The target is a DUF6894 domain-containing protein from Devosia.

Target sequence: MPTYYFNVRQVNGTTTNETYAAEFADDEAARQEAGVAIAEMGRDTASLVGAMEFEVVVTTMNGHEIARRWARFVADDYR

Starting nanobody, numbered sequentially along its chain: QVQLQESGGGLVQAGGSLTLSCAVSGLTSDDYNIGWFRQAPGKEREFVAAIILSDDRTYYTDSVKGRFTISRDNAKNTVFLQMNSLKPEDTAVYYCAAPDLSDPYDDPNPEESAYWGQGTQVTVSS

Predicted complex (target, then binder):
């Protein structure tokens, strides 16, 4: 099974980057994982106030970008 | 043409450490990703770690995170795999690989067209 590289960037006042690699049957499976990952990260921040940005980039062993997902969550409380 | 040669394998007791080296020649760009893979007897070759030569980002498979570290020496075009806290399940032939950057974007399996070294045996005894 081919190997895919995931670069996960999160911005919440500061920027953090995490990387991991995983094997998937094909490009489509890796794209679906990126979509799941961005959705789960958004769900995990749903109760927070403020702004958060997430980005997941998936590349092949050859350095070809096959998917990019990003999301911005903003929660404001008003009086 | 890109050529890779591994060294540094050997026999080590569980809990021990080894450093593997991958000498790379024939690179035409600093954008190459150099990766380590391993193959245990009767198993498919699996990804271990990779380093992006342009910015030193690293990627690891989950089973080696925290135990293995990939690094490089730019002056000598050498990539290293420091293996700590070795376990019997780490026993395998370790290969380094470089992707063929001319490979088409739609190649379904770029690992088959990559450049591979000959491998170095790592054996971890209990």
């Amino acid at each position: 099974m081919p190997t895919y590289y995931f670069n996960v960037r999160q911005v919440n006042g500061t920027t953090t980057n995490e990387t991991y690699a995983a094997e998937f049957a094909d490009d489509e499976a890796a794209r679906q994982e990126a979509g799941v990952a961005i959705a789960e990260m958004g769900r995990d921040t749903a109760s927070l106030v403020g702004a958060m940005e997430f980005e997941v980039v998936v590349t092949t062993m050859n350095g070809h970008e096959i998917a990019r997902r990003w999301a911005r969550f903003v929660a404001d409380d008003y009086r | 043409q890109v050529q890779l040669q591994e060294s540094g394998g050997g026999l080590v007791q569980a809990g021990g450490s080894l450093t593997l080296s991958c000498a790379v020649s024939g690179l035409t760009s600093d954008d190459y990703n150099i990766g380590w893979f391993r193959q245990a007897p009767g198993k498919e070759r699996e990804f271990v770690a990779a380093i992006i030569l342009s910015d030193d980002r690293t990627y690891y498979t989950d089973s080696v995170k925290g135990r293995f570290t990939i690094s490089r020496d730019n002056a000598k075009n050498t990539v290293f795999l420091q293996m700590n806290s070795l376990k019997p399940e780490d026993t395998a032939v370790y290969y380094c690989a470089a992707p063929d950057l001319s490979d088409p974007y739609d190649d379904p399996n770029p690992e088959e067209s990559a450049y591979w070294g000959q491998g170095t045996q790592v054996t971890v005894s209990s």

All structures and binding outcomes here are computed predictions, and none has been measured in an experiment.

Mutant 1. In the binder's CDR3, A114 only grazes target M61. Which way does A114W shift predicted affinity?

Result: Downward; affinity likely drops sharply. The mutant cannot be placed on the target with confidence, possibly because tryptophan is too bulky here. The starting design remains the template, the best design so far and the one the next mutant is made from and compared with.

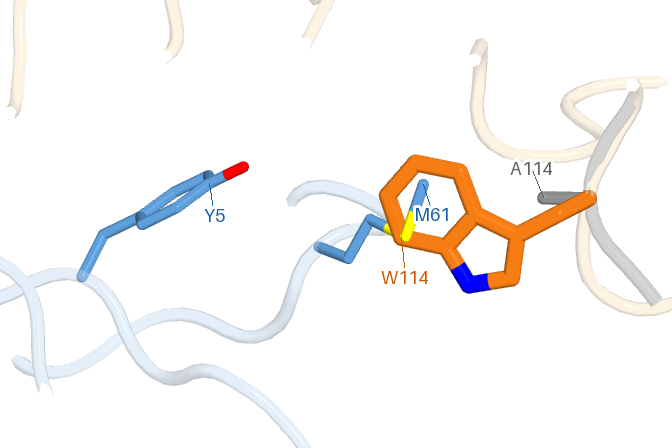
A114W overlaid on the template's pose, with the old side chain gray, the new one orange, and target Y5 and M61 blue. Here and below, any dashes link polar atoms that lie close in one sampled model; only those that persist from model to model count as bonds in the text.

Mutant 2. In CDR2, the backbone of T58 hydrogen-bonds to target T19, while Y59 rests against target Y5, T19 and Y20. Is T58H/Y59F predicted to be deleterious to binding?

Result: Yes, it is predicted to be deleterious. No reliable complex emerges. Histidine may fit poorly beside the target strand, but the two mutations are not separated here.

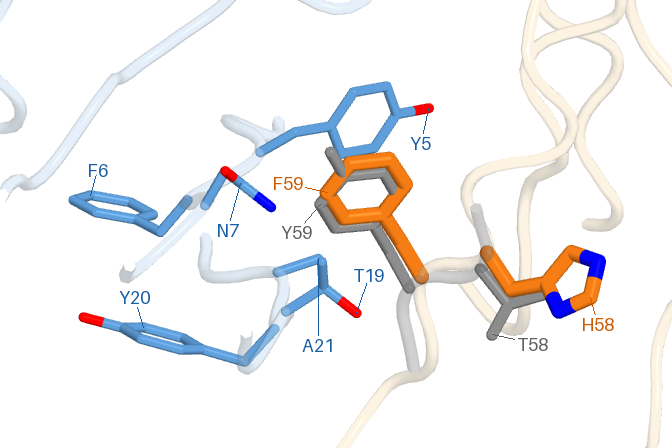
T58H/Y59F beside target Y5, N7, T19 and Y20.

Mutant 3. Binder Y59 lies against target Y5, T19 and Y20, and P110 in CDR3 meets target N62. Would you expect Y59Q/P110R to loosen the binder's hold?

Result: Yes, the modelled hold loosens greatly. The binding mode becomes uncertain. Losing the aromatic ring or bringing a long, charged arginine up to the target loop could each be responsible.

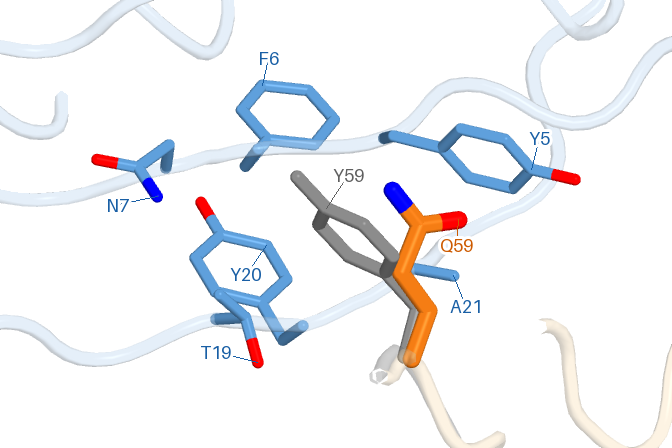
Y59Q overlaid on the template's pose, near target Y5, T19 and Y20.

Mutant 4. D106 in CDR3 has no consistent contact with the target. True or false: with D106Y, predicted binding falls below the template's.

Result: False; it is predicted to bind better, and it becomes the template. Y106 hydrogen-bonds to target D27, in a helix, and packs against target T60, H64 and I66. Binder F47 gains packing with target E23, while binder Y105 leaves target H64 and binder E111 leaves target M61. Tyrosine probably reaches a patch that the short aspartate cannot, offering a ring for packing and a hydroxyl suited to an acidic partner.

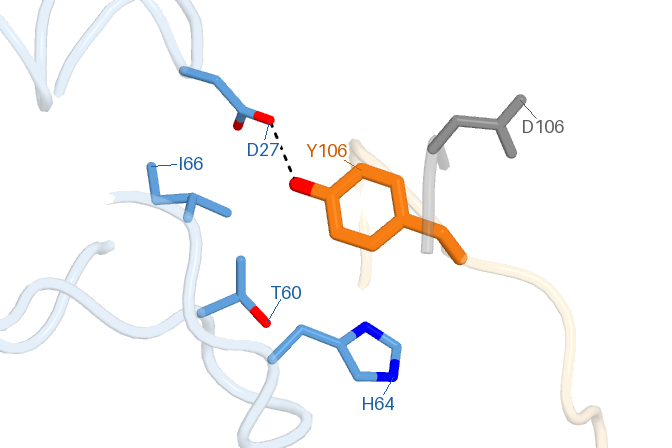
D106Y with target D27, T60, H64 and I66.

Mutant 5. In CDR3, A98 just brushes target M61, and E111 hydrogen-bonds to the backbone and side chain of target T3. Is A98I/E111T expected to be a gain-of-affinity change?

Result: No, it greatly reduces predicted affinity. There is no dependable pose to inspect. Threonine may be too short to keep glutamate's hydrogen bonds, and the branched isoleucine may crowd the base of CDR3.

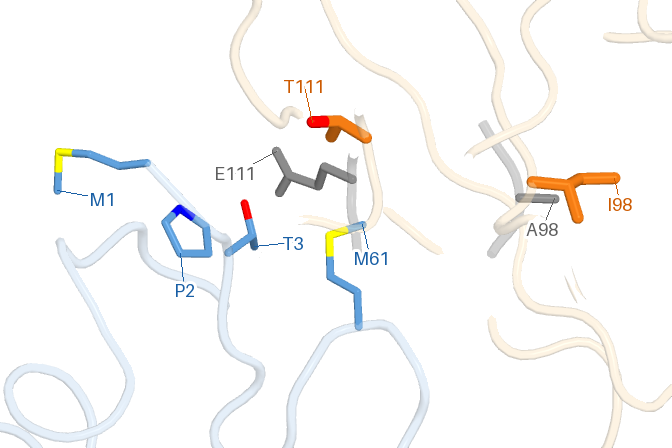
A98I/E111T with target M1, P2, T3 and M61.

Mutant 6. N33 in CDR1 hydrogen-bonds to the backbone of target M61. Binder Y106 bonds to target D27 and lies on target T60, H64 and I66. In which direction should N33Q/Y106F move affinity?

Result: Downward; predicted affinity drops steeply. The binder finds no convincing position. Phenylalanine lacks the hydroxyl for target D27, and the longer glutamine may misplace its amide; either could account for the loss.

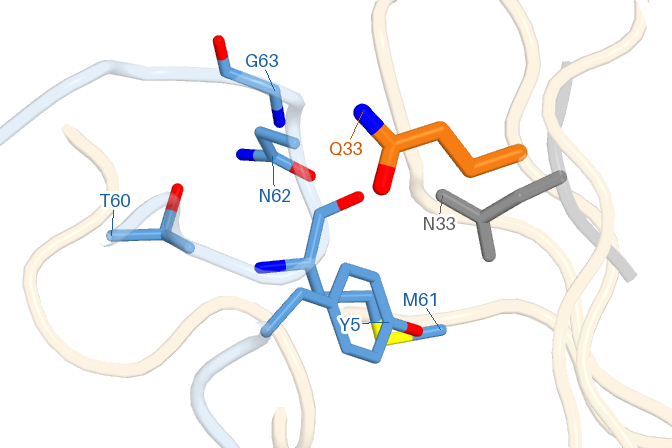
N33Q beside target Y5, T60, M61 and N62.

Mutant 7. P99 in CDR3 sits against target M61 and N62, while binder Y106 links target D27 with the patch around H64. Is P99G/Y106F expected to harm binding?

Result: Yes, it is predicted to be strongly deleterious. The complex is poorly defined. Glycine may remove packing and make CDR3 too flexible, although the missing hydroxyl, shared with the previous mutant, is also a candidate.

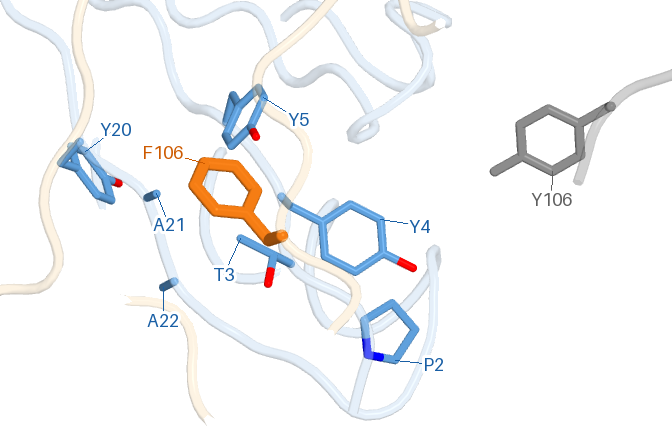
Y106F overlaid on the template's pose, with target T3, Y5, Y20 and A21.

Mutant 8. Binder N33 bonds to the backbone of target M61. In the current template, Y59 packs against target Y5, N7, T19 and Y20 and hydrogen-bonds to N7. True or false: N33S/Y59F is predicted to bind less well than the template.

Result: False; predicted binding improves, and both mutations join D106Y in the template. S33 keeps the backbone bond and now touches target Y5, as does binder I52. F59 stays on target Y5 and T19 but gives up N7 and Y20. The smaller serine may let the binder settle around target Y5, though neither mutation can be credited alone.

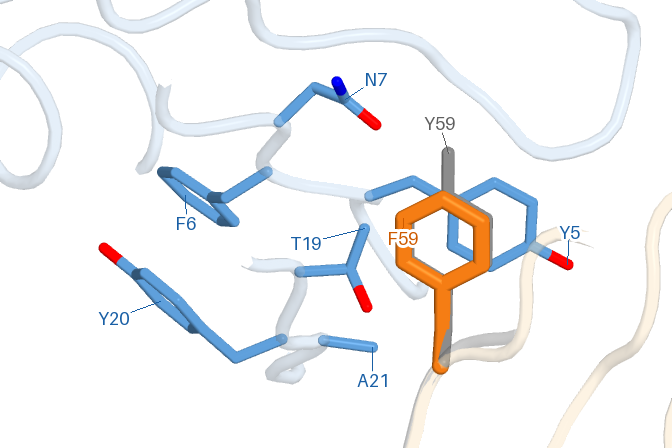
Y59F with target Y5, N7, T19 and Y20.

Mutant 9. In CDR3, L101 leans on target N62, and P108 skims target P2 and Y4. Does L101M/P108Q bring a gain in computed affinity?

Result: No, computed affinity falls a long way. No trustworthy pose results, and the modest original contacts do not explain so large a loss.

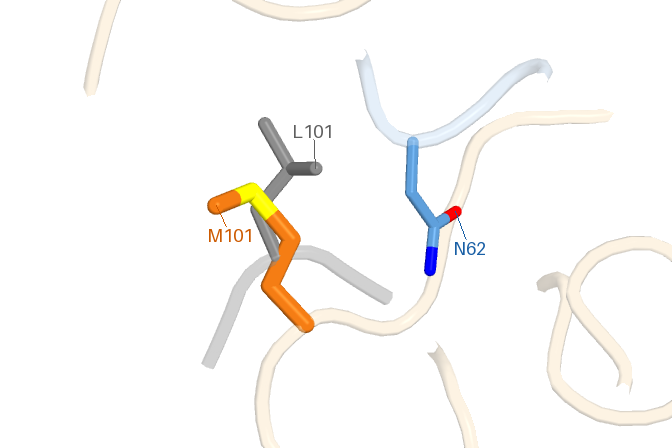
L101M overlaid on the template's pose, beside target N62.

Mutant 10. Binder P99 contacts target M61 and N62; binder Y106 bonds to target D27 and packs against target H64 and I66. Which way do you predict P99F/Y106L shifts affinity?

Result: Downward; affinity is expected to drop. F99 keeps only target M61, and L106 makes no lasting contact. Binder S33 loses target Y5 and M61, and binder I52 loses target Y5. New contacts from binder F37, D100 and P104, to target M61, N62 and H64 respectively, apparently fail to compensate. Leucine cannot supply tyrosine's hydrogen bond, and the large F99 may shift the binder.

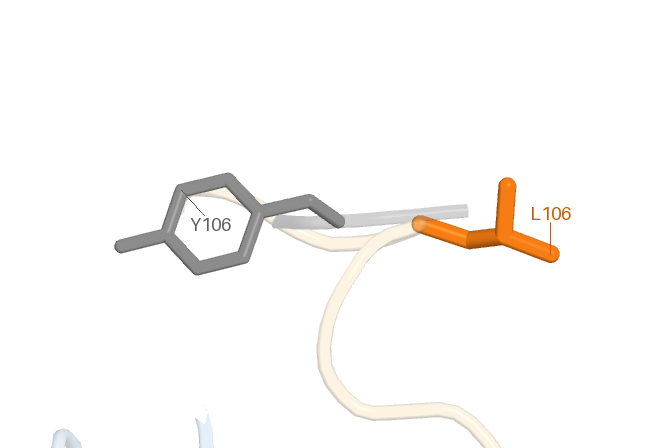
Y106L, with the template overlaid on the mutant's pose and no target residue near enough to draw.

Mutant 11. Binder P99 rests on target M61 and N62, and binder L101 also meets N62. Is P99A/L101M deleterious to predicted binding?

Result: No; it is predicted to be advantageous, and this mutant becomes the template. A99 and M101 keep the same partners. Binder F37 gains target M61 and binder F59 gains target N7. Against that, binder S33 leaves target Y5, binder E111 loses its bond to the backbone of target T3, and binder E46 nears the like-charged target E23. Replacing the rigid proline may let CDR3 seat better, but methionine's share is unresolved.

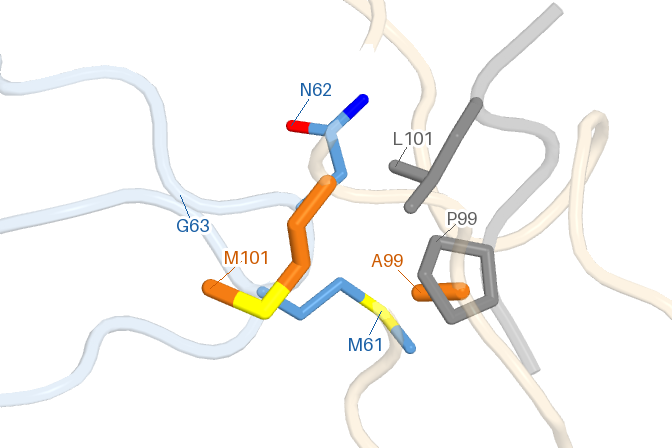
P99A/L101M with target M61, N62 and G63.

Mutant 12. In CDR3, Y105 now has no regular target partner, and A114 lightly touches target M61. Would you expect Y105I/A114I to weaken the binder's grip?

Result: Yes, the predicted grip is far weaker. The binder's placement is unreliable, and direct contacts offer no explanation. Y105 might help to shape CDR3.

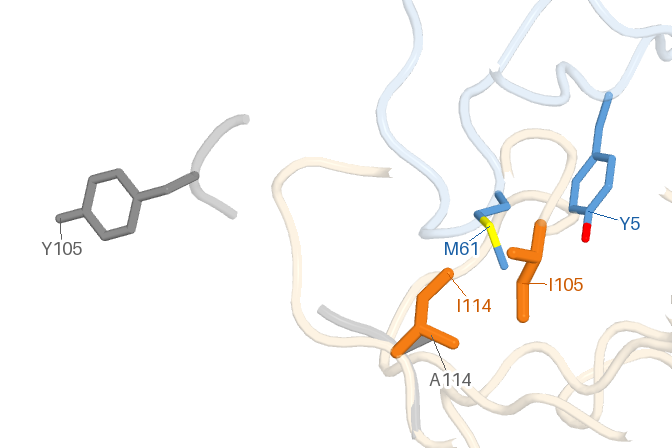
Y105I/A114I overlaid on the template's pose, with target Y5 and M61.

Mutant 13. Binder P108 makes no persistent target contact, and binder A114 lies at the fringe of target M61. True or false: with P108Q/A114I, modelled binding no longer matches the template's.

Result: False; it is predicted to bind about as well, and the template is kept. Q108 remains free, and I114 grazes target N62. Binder S33 gains packing and a hydrogen bond with target Y5, and the backbone of binder D100 bonds to target N62. Binder P110 loses target M61 and N62, while binder E111 moves away from the like-charged target E23. These shifts seem to cancel. Since A114I is tolerated here, Y105I is the likelier cause of the previous loss.

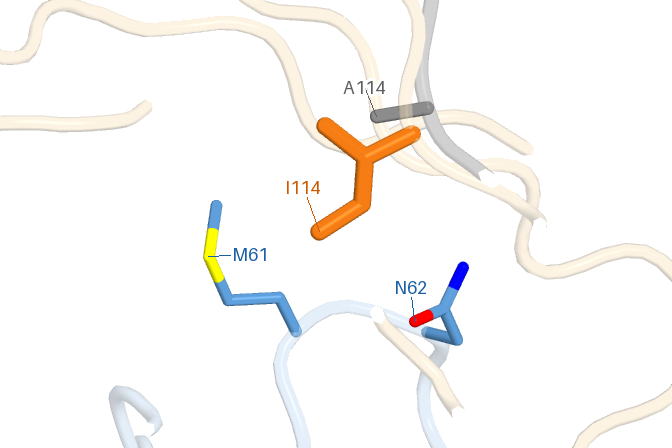
A114I beside target M61 and N62.

Mutant 14. Binder A99 fits against target M61 and N62, and binder A114 scarcely reaches M61. Is A99F/A114W predicted to raise affinity?

Result: No, predicted affinity is much reduced. No credible complex forms. Both large rings may crowd the target loop, and A114W alone is already very damaging in the starting design.

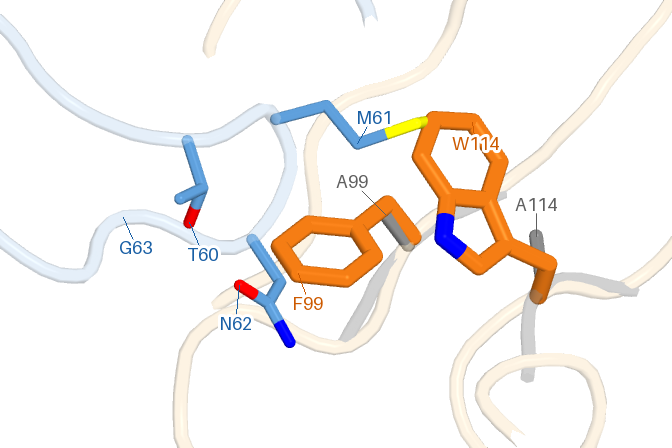
A99F/A114W overlaid on the template's pose, with target T60, M61, N62 and G63.

Mutant 15. Binder A99 touches target M61 and N62, and its neighbor D100 has only a glancing contact with N62. In which direction does A99Y/D100E move computed affinity?

Result: Downward; affinity likely drops greatly. The pose is indeterminate. Every mutant with an aromatic residue at 99 fares worse, which suggests limited room, though each carries a second mutation.

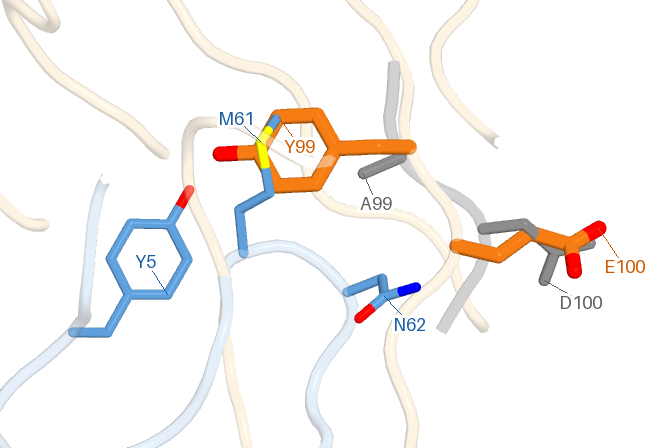
A99Y/D100E overlaid on the template's pose, with target Y5, M61 and N62.

Mutant 16. Binder P108 has no stable target contact, whereas binder P110 packs against target M61 and N62. Would you expect P108Q/P110D to loosen the hold?

Result: Yes, the modelled hold is far looser. The mutant cannot be positioned reliably. P108Q is tolerated alongside A114I, so suspicion falls on P110D, which puts a charge by the hydrophobic target M61. Removing both prolines may also destabilize CDR3.

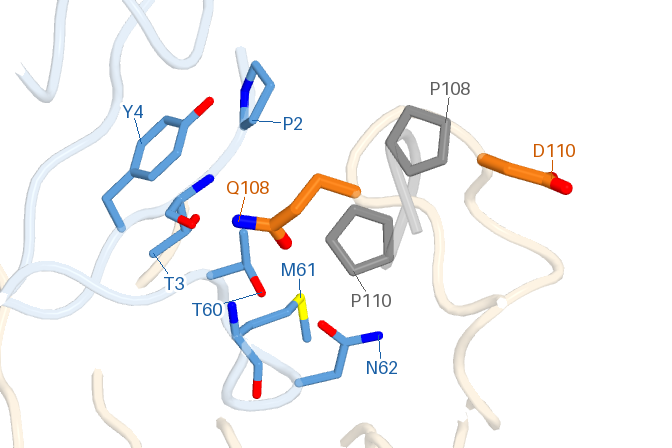
P108Q/P110D overlaid on the template's pose, with target P2, Y4, M61 and N62.

The best design overall is mutant 11, which carries N33S/Y59F/P99A/L101M/D106Y. It is predicted to bind far better than the starting nanobody, with a confidently modelled interface.

Final sequence: QVQLQESGGGLVQAGGSLTLSCAVSGLTSDDYSIGWFRQAPGKEREFVAAIILSDDRTFYTDSVKGRFTISRDNAKNTVFLQMNSLKPEDTAVYYCAAADMSDPYYDPNPEESAYWGQGTQVTVSS

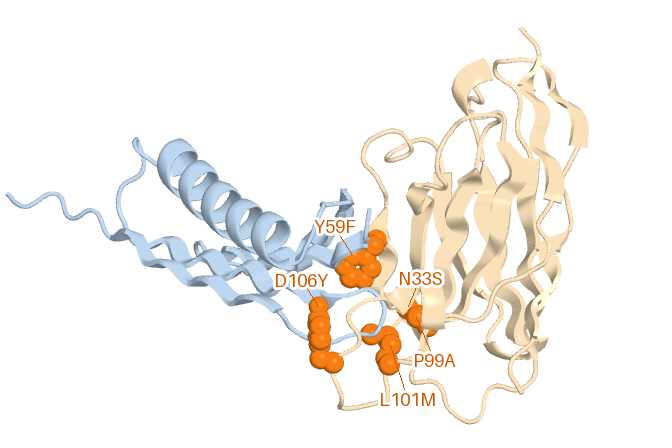
The whole final complex, with the target pale blue, the binder pale orange and the side chains that differ from the start as orange spheres.

The predictions favor a binder that covers the target's strands with aromatic rings. Framework F47 lies on target T3, Y5, A21 and E23, and binder F59 on target Y5, N7, T19 and Y20, where a ring without a hydroxyl suffices. Binder A50 and I52 add nonpolar packing around target Y5. Hydrogen bonds line this surface: binder R57 to target N7, binder T58 and K65 to target T19, and the backbone of binder Y60 to that of target A21.

At the target's M61–N62 loop, the favored side chains are mostly compact: a small hydrogen-bonding serine at binder position 33, alanine at 99 and proline at 110, flanked by the hydrophobic F37 and M101. Tyrosine at 106, which reaches target D27 and H64, is the only improvement traced to a single mutation. Glutamate at 111 appears worth keeping for its bond to target T3, although it and binder E46 sit near the acidic target E23.

The predictions argue most directly against tryptophan at 114. With less certainty, because these mutations come in pairs, they also disfavor glycine or aromatics at 99, glutamine at 33 or 59, charged residues at 110, a shorter side chain at 111, and replacing the tyrosine at 105 or 106.